Designing a minibinder for a Vibrio agarilyticus Rap1a immunity protein domain-containing protein

Target sequence: MLLMLSFSVQAEYTKDDESICVAGRTAAGLIMHYRQQGESAQDLFDYFGSVDVPKSVKSIYIKLVEQAYKLPKVSNLEYKEMAISQFEERTYALCKEQRSK

Starting binder, 81 residues: DEIDFGEGDAKAILKSLIELVIRLIARLLREELGYSEEEAAEFVRKIREEMEKYDPIDVLEFLTEIPIKLYKKVYEKKKKQ

Predicted starting complex, target first:
């Protein structure tokens, strides 16, 4: 049955998965807002390092901060809004992809 | 190096983000919009009271709108200078 090897395992995307991915999108948006206002990446590293949450959540934050600060800070408000929206959607898409496997 | 949402926890993410949003709002009110510490604290207190009335996940999108609106006000004010 050669065709049996070609089918994909269909992942179930639950309401809990959507909640995680919406929360991740929100984190990305807030972090990029912070970046676009010229705030220090170190302030965010210190904050997320100090919060009482699981290490896996801290890892998500740390990597989001690193990725946001590799992207340009822009001066025009419209471009700031685009940078934030693009980072939000990229993060949501990645989460949705991971949670749908 | 890739972000791993496989172990994500929405409740934990929300808990820490609420506090970050509150800190950001208070900062913007004081530093960019001329609020006194007491005025900013009162605004934040009202936000915290309203959040107790709703499921935090359900208000998540609303909470992210506040910094965006404040940043836009700051930008418009500086543009007029």
């Amino acid at each position: 049955m050669l065709l049996m090897l070609s089918f994909s395992v269909q992942a179930e995307y639950t309401k809990d998965d959507e909640s995680i991915c919406v929360a991740g999108r929100t984190a990305a948006g807030l972090i990029m807002h912070y970046r676009q206002q010229g705030e220090s990446a170190q302030d965010l590293f210190d904050y997320f390092g100090s919060v009482d949450v699981p290490k896996s959540v801290k890892s998500i934050y740390i990597k989001l901060v690193e990725q946001a600060y590799k992207l340009p800070k822009v001066s025009n408000l419209e471009y700031k809004e685009m940078a934030i929206s693009q980072f939000e959607e990229r993060t949501y898409a990645l989460c949705k992809e991971q949670r749908s496997k | 190096d890739e972000i791993d949402f496989g172990e994500g926890d929405a409740k934990a993410i929300l808990k820490s983000l609420i506090e970050l949003v509150i800190r950001l709002i208070a900062r913007l009110l004081r530093e960019e919009l001329g609020y006194s510490e007491e005025e900013a604290a009162e605004f934040v207190r009202k936000i915290r009271e309203e959040m107790e009335k709703y499921d935090p996940i359900d208000v998540l999108e609303f909470l992210t709108e506040i910094p965006i609106k404040l940043y836009k006000k700051v930008y418009e004010k500086k543009k007029k200078q």

The site is mostly helical. The binder's opening loop lies against target Ile60 and Gln98, its first helix runs past target Ala23, Tyr61 and Tyr47, and its third helix meets target Thr26 and His33. All structures and binding outcomes here are computed predictions, not laboratory measurements. Each variant is made from the running best, initially the starting binder, and compared with it.

1. What does F5V+I13K do? Predicted affinity decreases sharply. Originally, binder Phe5 sits against target Gly24, Ile60, Thr91 and Cys95, and binder Ile13 against target Ala23, Val57 and Tyr61. The variant has no reliable modelled placement, so its contacts are unknown. Shrinking one hydrophobic side chain or charging the other could each be costly.

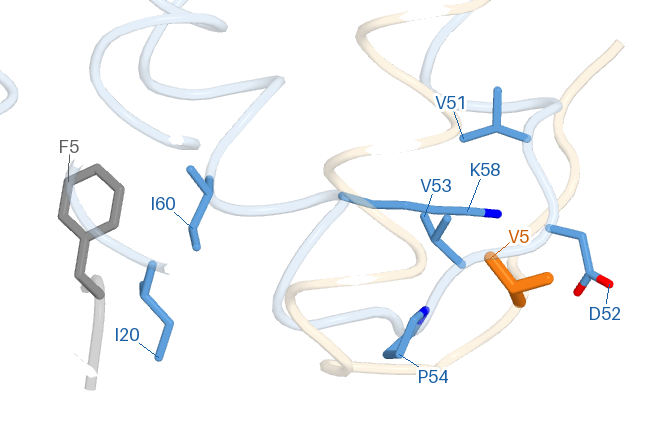
F5V near target Ile20, Val53 and Ile60, with the variant laid onto the earlier pose; close-ups show the old side chain gray, the new one orange and target residues blue. Here and below, any dashes link polar atoms that lie close in one sampled model; the text counts only contacts that most of the models share.

2. How does V21M fare? Predicted affinity is essentially unchanged. In the binder's first helix, Val21 touches target Leu30, while the longer Met21 touches target Thr26 instead. Trading one nonpolar contact for another appears to bring no net benefit, and Val21 stays.

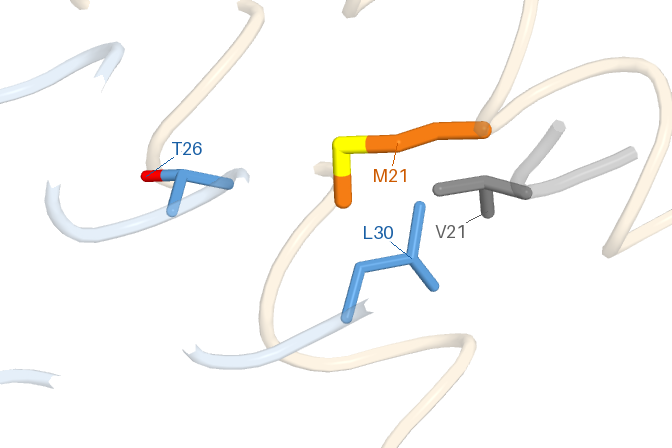
V21M with target Thr26 and Leu30.

3. What happens with L20F? It is predicted to stabilize the complex greatly. Binder Leu20, in the first helix, meets target Tyr47 and Phe48. Phe20 keeps these partners and also reaches target Leu30, Tyr34 and Leu44, suggesting that its broad ring fills this aromatic, hydrophobic pocket more completely. The variant becomes the running best.

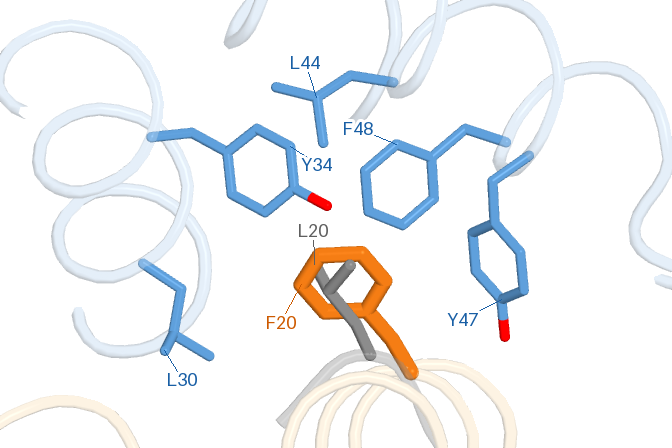
L20F among target Leu30, Tyr34, Leu44, Tyr47 and Phe48.

4. What comes of I13F+E32Q? Predicted affinity increases. Both positions lie in the binder's first helix. Where Ile13 rests against target Ala23 and Val57, Phe13 also contacts target Ile20, Gly24, Ala27, Ile60 and Tyr61. Small alanine and glycine neighbours plausibly leave room for a ring. Binder position 32 has no lasting target contact before or after, so Phe13 is the likelier contributor, though it is not tested alone. Both substitutions join the running best.

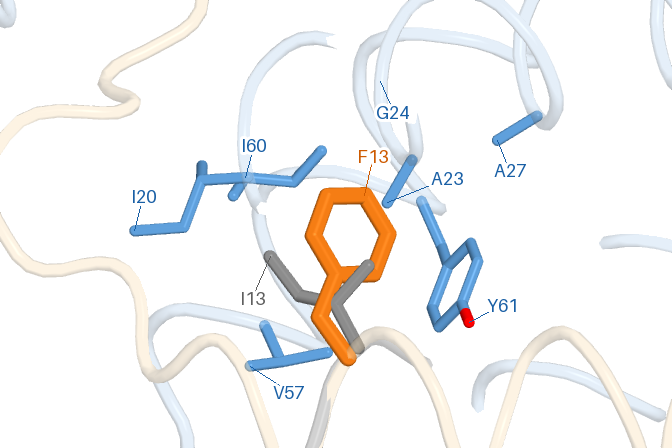
I13F with target Ile20, Ala23, Gly24, Ala27, Val57, Ile60 and Tyr61.

5. How does the complex respond to E2D+Y71K? The pair is predicted to destabilize it severely. In the binder's loop, Asp2 hydrogen-bonds to target Gln67, replacing Glu2's contacts with target Lys63 and Leu94. In its third helix, Tyr71 lies against target His33 and Gln37, which Lys71 only grazes. Binder Thr64 and Ile68 also lose contacts. This variant alone cannot apportion the loss, and it is dropped.

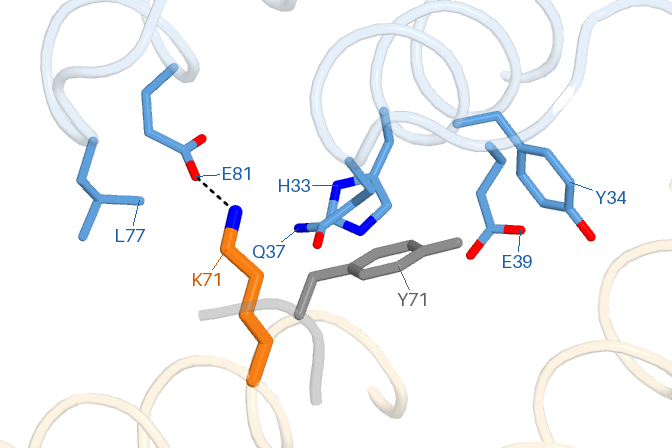
Y71K near target His33, Tyr34, Gln37 and Glu39.

6. What does Y71K do by itself? Predicted affinity decreases steeply, so this substitution is enough to account for the preceding result. Binder Lys71 merely brushes target His33, binder Ile68 loses that same histidine, and binder Thr64 loses target Leu30. The flat tyrosine ring probably seats this stretch of helix in a way that a flexible, charged chain cannot. Tyr71 stays.

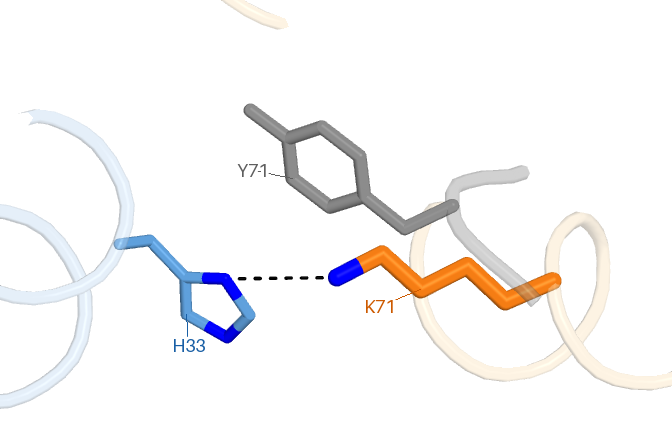
Y71K beside target His33, with the old binder laid onto the new pose.

7. What is the effect of L14Y? It is predicted to destabilize the complex. Binder Leu14, in the first helix, only skims target Ser19 and Ala23. Tyr14 presses against both and hydrogen-bonds to the Ser19 backbone, but neighbouring binder Phe13 loses target Gly24 and Ala27. The added bulk may unseat that ring, costing more than the new contacts return. Leu14 is retained.

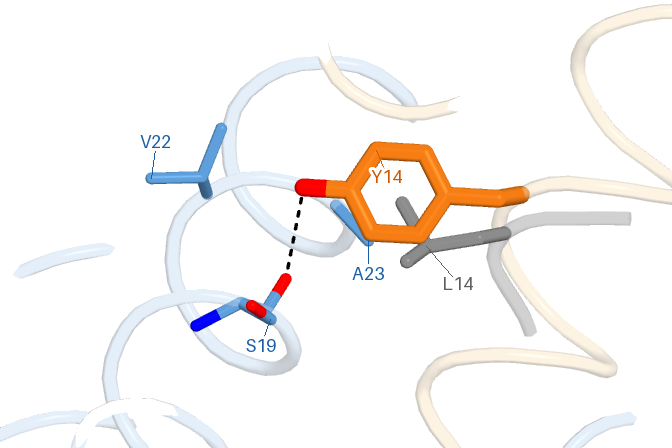
L14Y with target Ser19, Val22 and Ala23.

8. Where does T64Y+Y75M lead? Predicted affinity decreases. In the binder's third helix, Tyr64 touches target Thr26 and Leu30 just as Thr64 does. Met75 contacts target Leu77 and Lys80 but lacks the hydroxyl that lets Tyr75 hydrogen-bond to the Leu77 backbone. Binder Lys72 also loses target Leu77. Weaker attachment to this target loop is one possible cause, and neither substitution is kept.

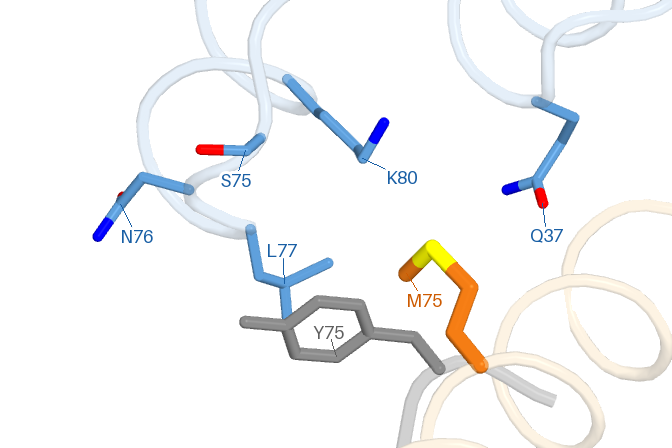
Y75M near target Ser75, Asn76, Leu77 and Lys80.

9. What follows from I3Q+F13Q? A large decrease in predicted affinity follows, and the binder shifts position. In its loop, Gln3 loses Ile3's contacts with target Ile60 and Gln67 while gaining target Leu94. Binder Gln13 keeps only target Ile20 from Phe13's pocket and hydrogen-bonds to target Arg99. Polar amides seem poorly suited to these largely hydrophobic surroundings, though their separate effects are unknown. The running best stands.

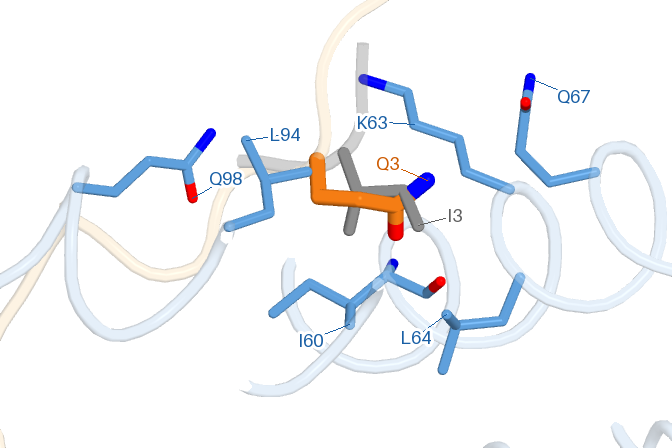
I3Q with target Ile60, Lys63, Leu64, Gln67, Leu94 and Gln98.

10. Does D4I make a difference? Predicted affinity holds about steady. Whether aspartate or isoleucine, this binder loop residue has only marginal contact with target Ile60 and Gln98, and nearby contacts are both gained and lost. A hydrophobic side chain seems to offer little where it has so little to lie against. Asp4 remains.

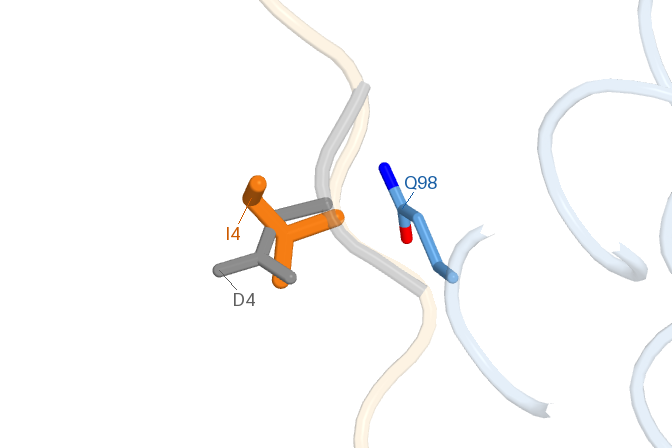
D4I beside target Gln98.

11. What does E2D do alone? It leaves predicted affinity much the same. The shorter binder Asp2 gives up Glu2's backbone hydrogen bond to target Lys63 and only grazes target Leu94. These contacts appear dispensable, which supports Y71K as the source of the loss in variant 5. Glu2 is kept.

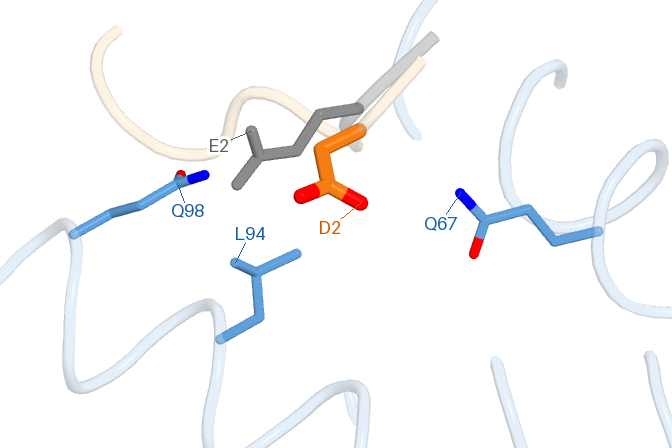
E2D near target Gln67, Leu94 and Gln98.

12. How does I57M+Y71K turn out? It is predicted to destabilize the complex strongly. In the binder's third helix, Met57 preserves Ile57's contacts with target Ser19 and Val22. Binder Lys71 again has little hold on target His33, and binder Thr64 and Ile68 lose the same partners as with Y71K alone. Nothing suggests that the methionine compensates, and the pair is discarded.

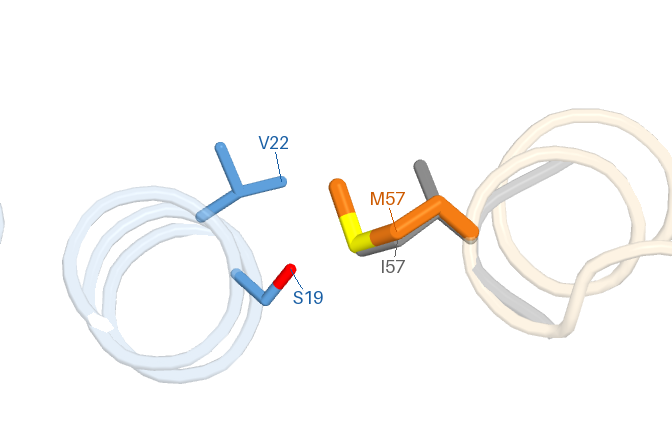
I57M with target Ser19 and Val22.

13. What changes with R23N? Predicted affinity shows no clear change. Binder Arg23, in the first helix, leans against target Tyr47, whereas Asn23 hydrogen-bonds to it. Either interaction seems to serve, so neither arginine's length nor its charge appears essential. The running best keeps Arg23.

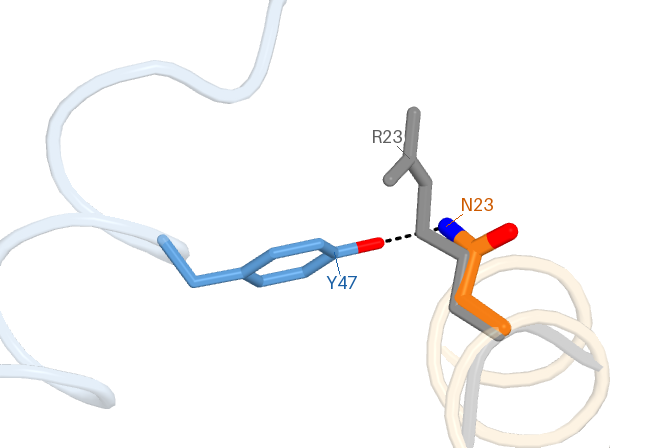
R23N beside target Tyr47.

14. What results from I68K+Y75M? Predicted affinity decreases. Binder Ile68 sits against target His33, while Lys68 makes only glancing contact with it and target Glu88. Binder Met75 loses the tyrosine's packing and hydrogen bond at target Leu77. Both variants containing Y75M fare worse, hinting that the tyrosine matters, but each carries another substitution that could be responsible. This pair is set aside.

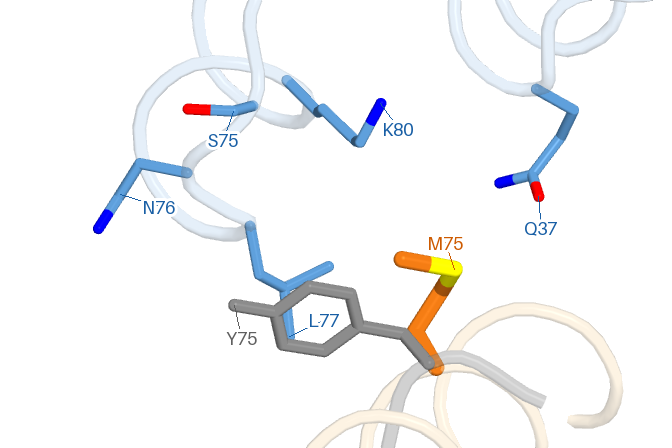
Y75M with target Gln37, Ser75, Asn76, Leu77 and Lys80.

15. How does L14S+F20Y compare? The pair is predicted to destabilize the complex. Binder Ser14, like Leu14, hardly engages the target. Binder Tyr20 keeps most of Phe20's pocket but loses target Tyr34. Its hydroxyl may sit badly among hydrophobic neighbours, although serine's weaker preference for helices could also contribute. Neither is adopted.

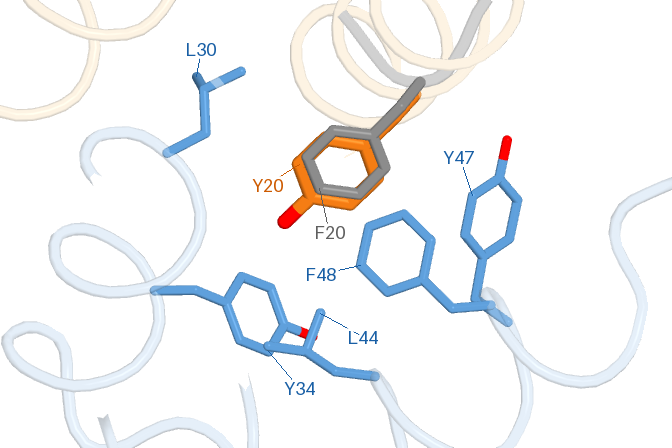
F20Y among target Leu30, Tyr34, Leu44, Tyr47 and Phe48.

16. What is the outcome of K11L+Y71K? Predicted affinity decreases markedly. Position 11, in the binder's first helix, has no persistent target contact as lysine or leucine. Binder Lys71 trades the ring's contacts with target His33 and Gln37 for faint ones with target His33 and Glu39. The result matches every other variant containing Y71K, and the running best is unchanged.

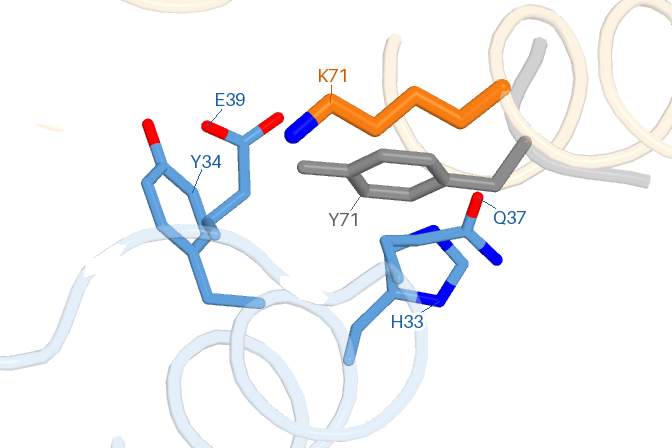
Y71K near target His33, Tyr34, Gln37 and Glu39.

The overall best is variant 4, carrying I13F+L20F+E32Q. Its modelled interface is confident, and its predicted affinity is far above that of the starting binder.

Final binder sequence: DEIDFGEGDAKAFLKSLIEFVIRLIARLLREQLGYSEEEAAEFVRKIREEMEKYDPIDVLEFLTEIPIKLYKKVYEKKKKQ

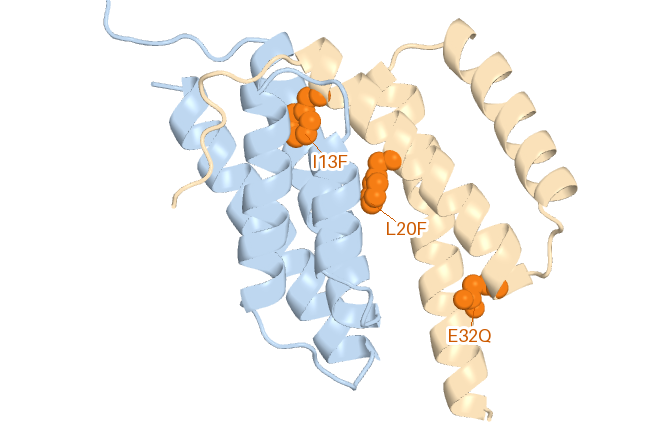
The whole final complex, with the target pale blue, the binder pale orange and the side chains that differ from the start as orange spheres.

For this target, the predictions favor aromatic side chains at well-separated points along the binder. The clearest evidence is for Phe20, in the pocket formed by target Leu30, Tyr34, Leu44, Tyr47 and Phe48, and for Tyr71, against target His33 and Gln37. Paired substitutions also support binder Phe13 over target Ala23, Gly24 and Ala27, hydrophobic binder Ile3 and Phe5 near target Ile60, binder Ile68 against target His33, and binder Tyr75 hydrogen-bonding to the backbone of target Leu77.

The predictions argue against lysine at binder position 71, tyrosine at 14 and, less certainly, polar or charged side chains at 3 and 13 or an added hydroxyl at 20. Binder positions 2, 4, 21 and 23 tolerate the replacements tried. Overall, the predictions favor filling the target's hydrophobic pockets without disturbing the rings already seated there.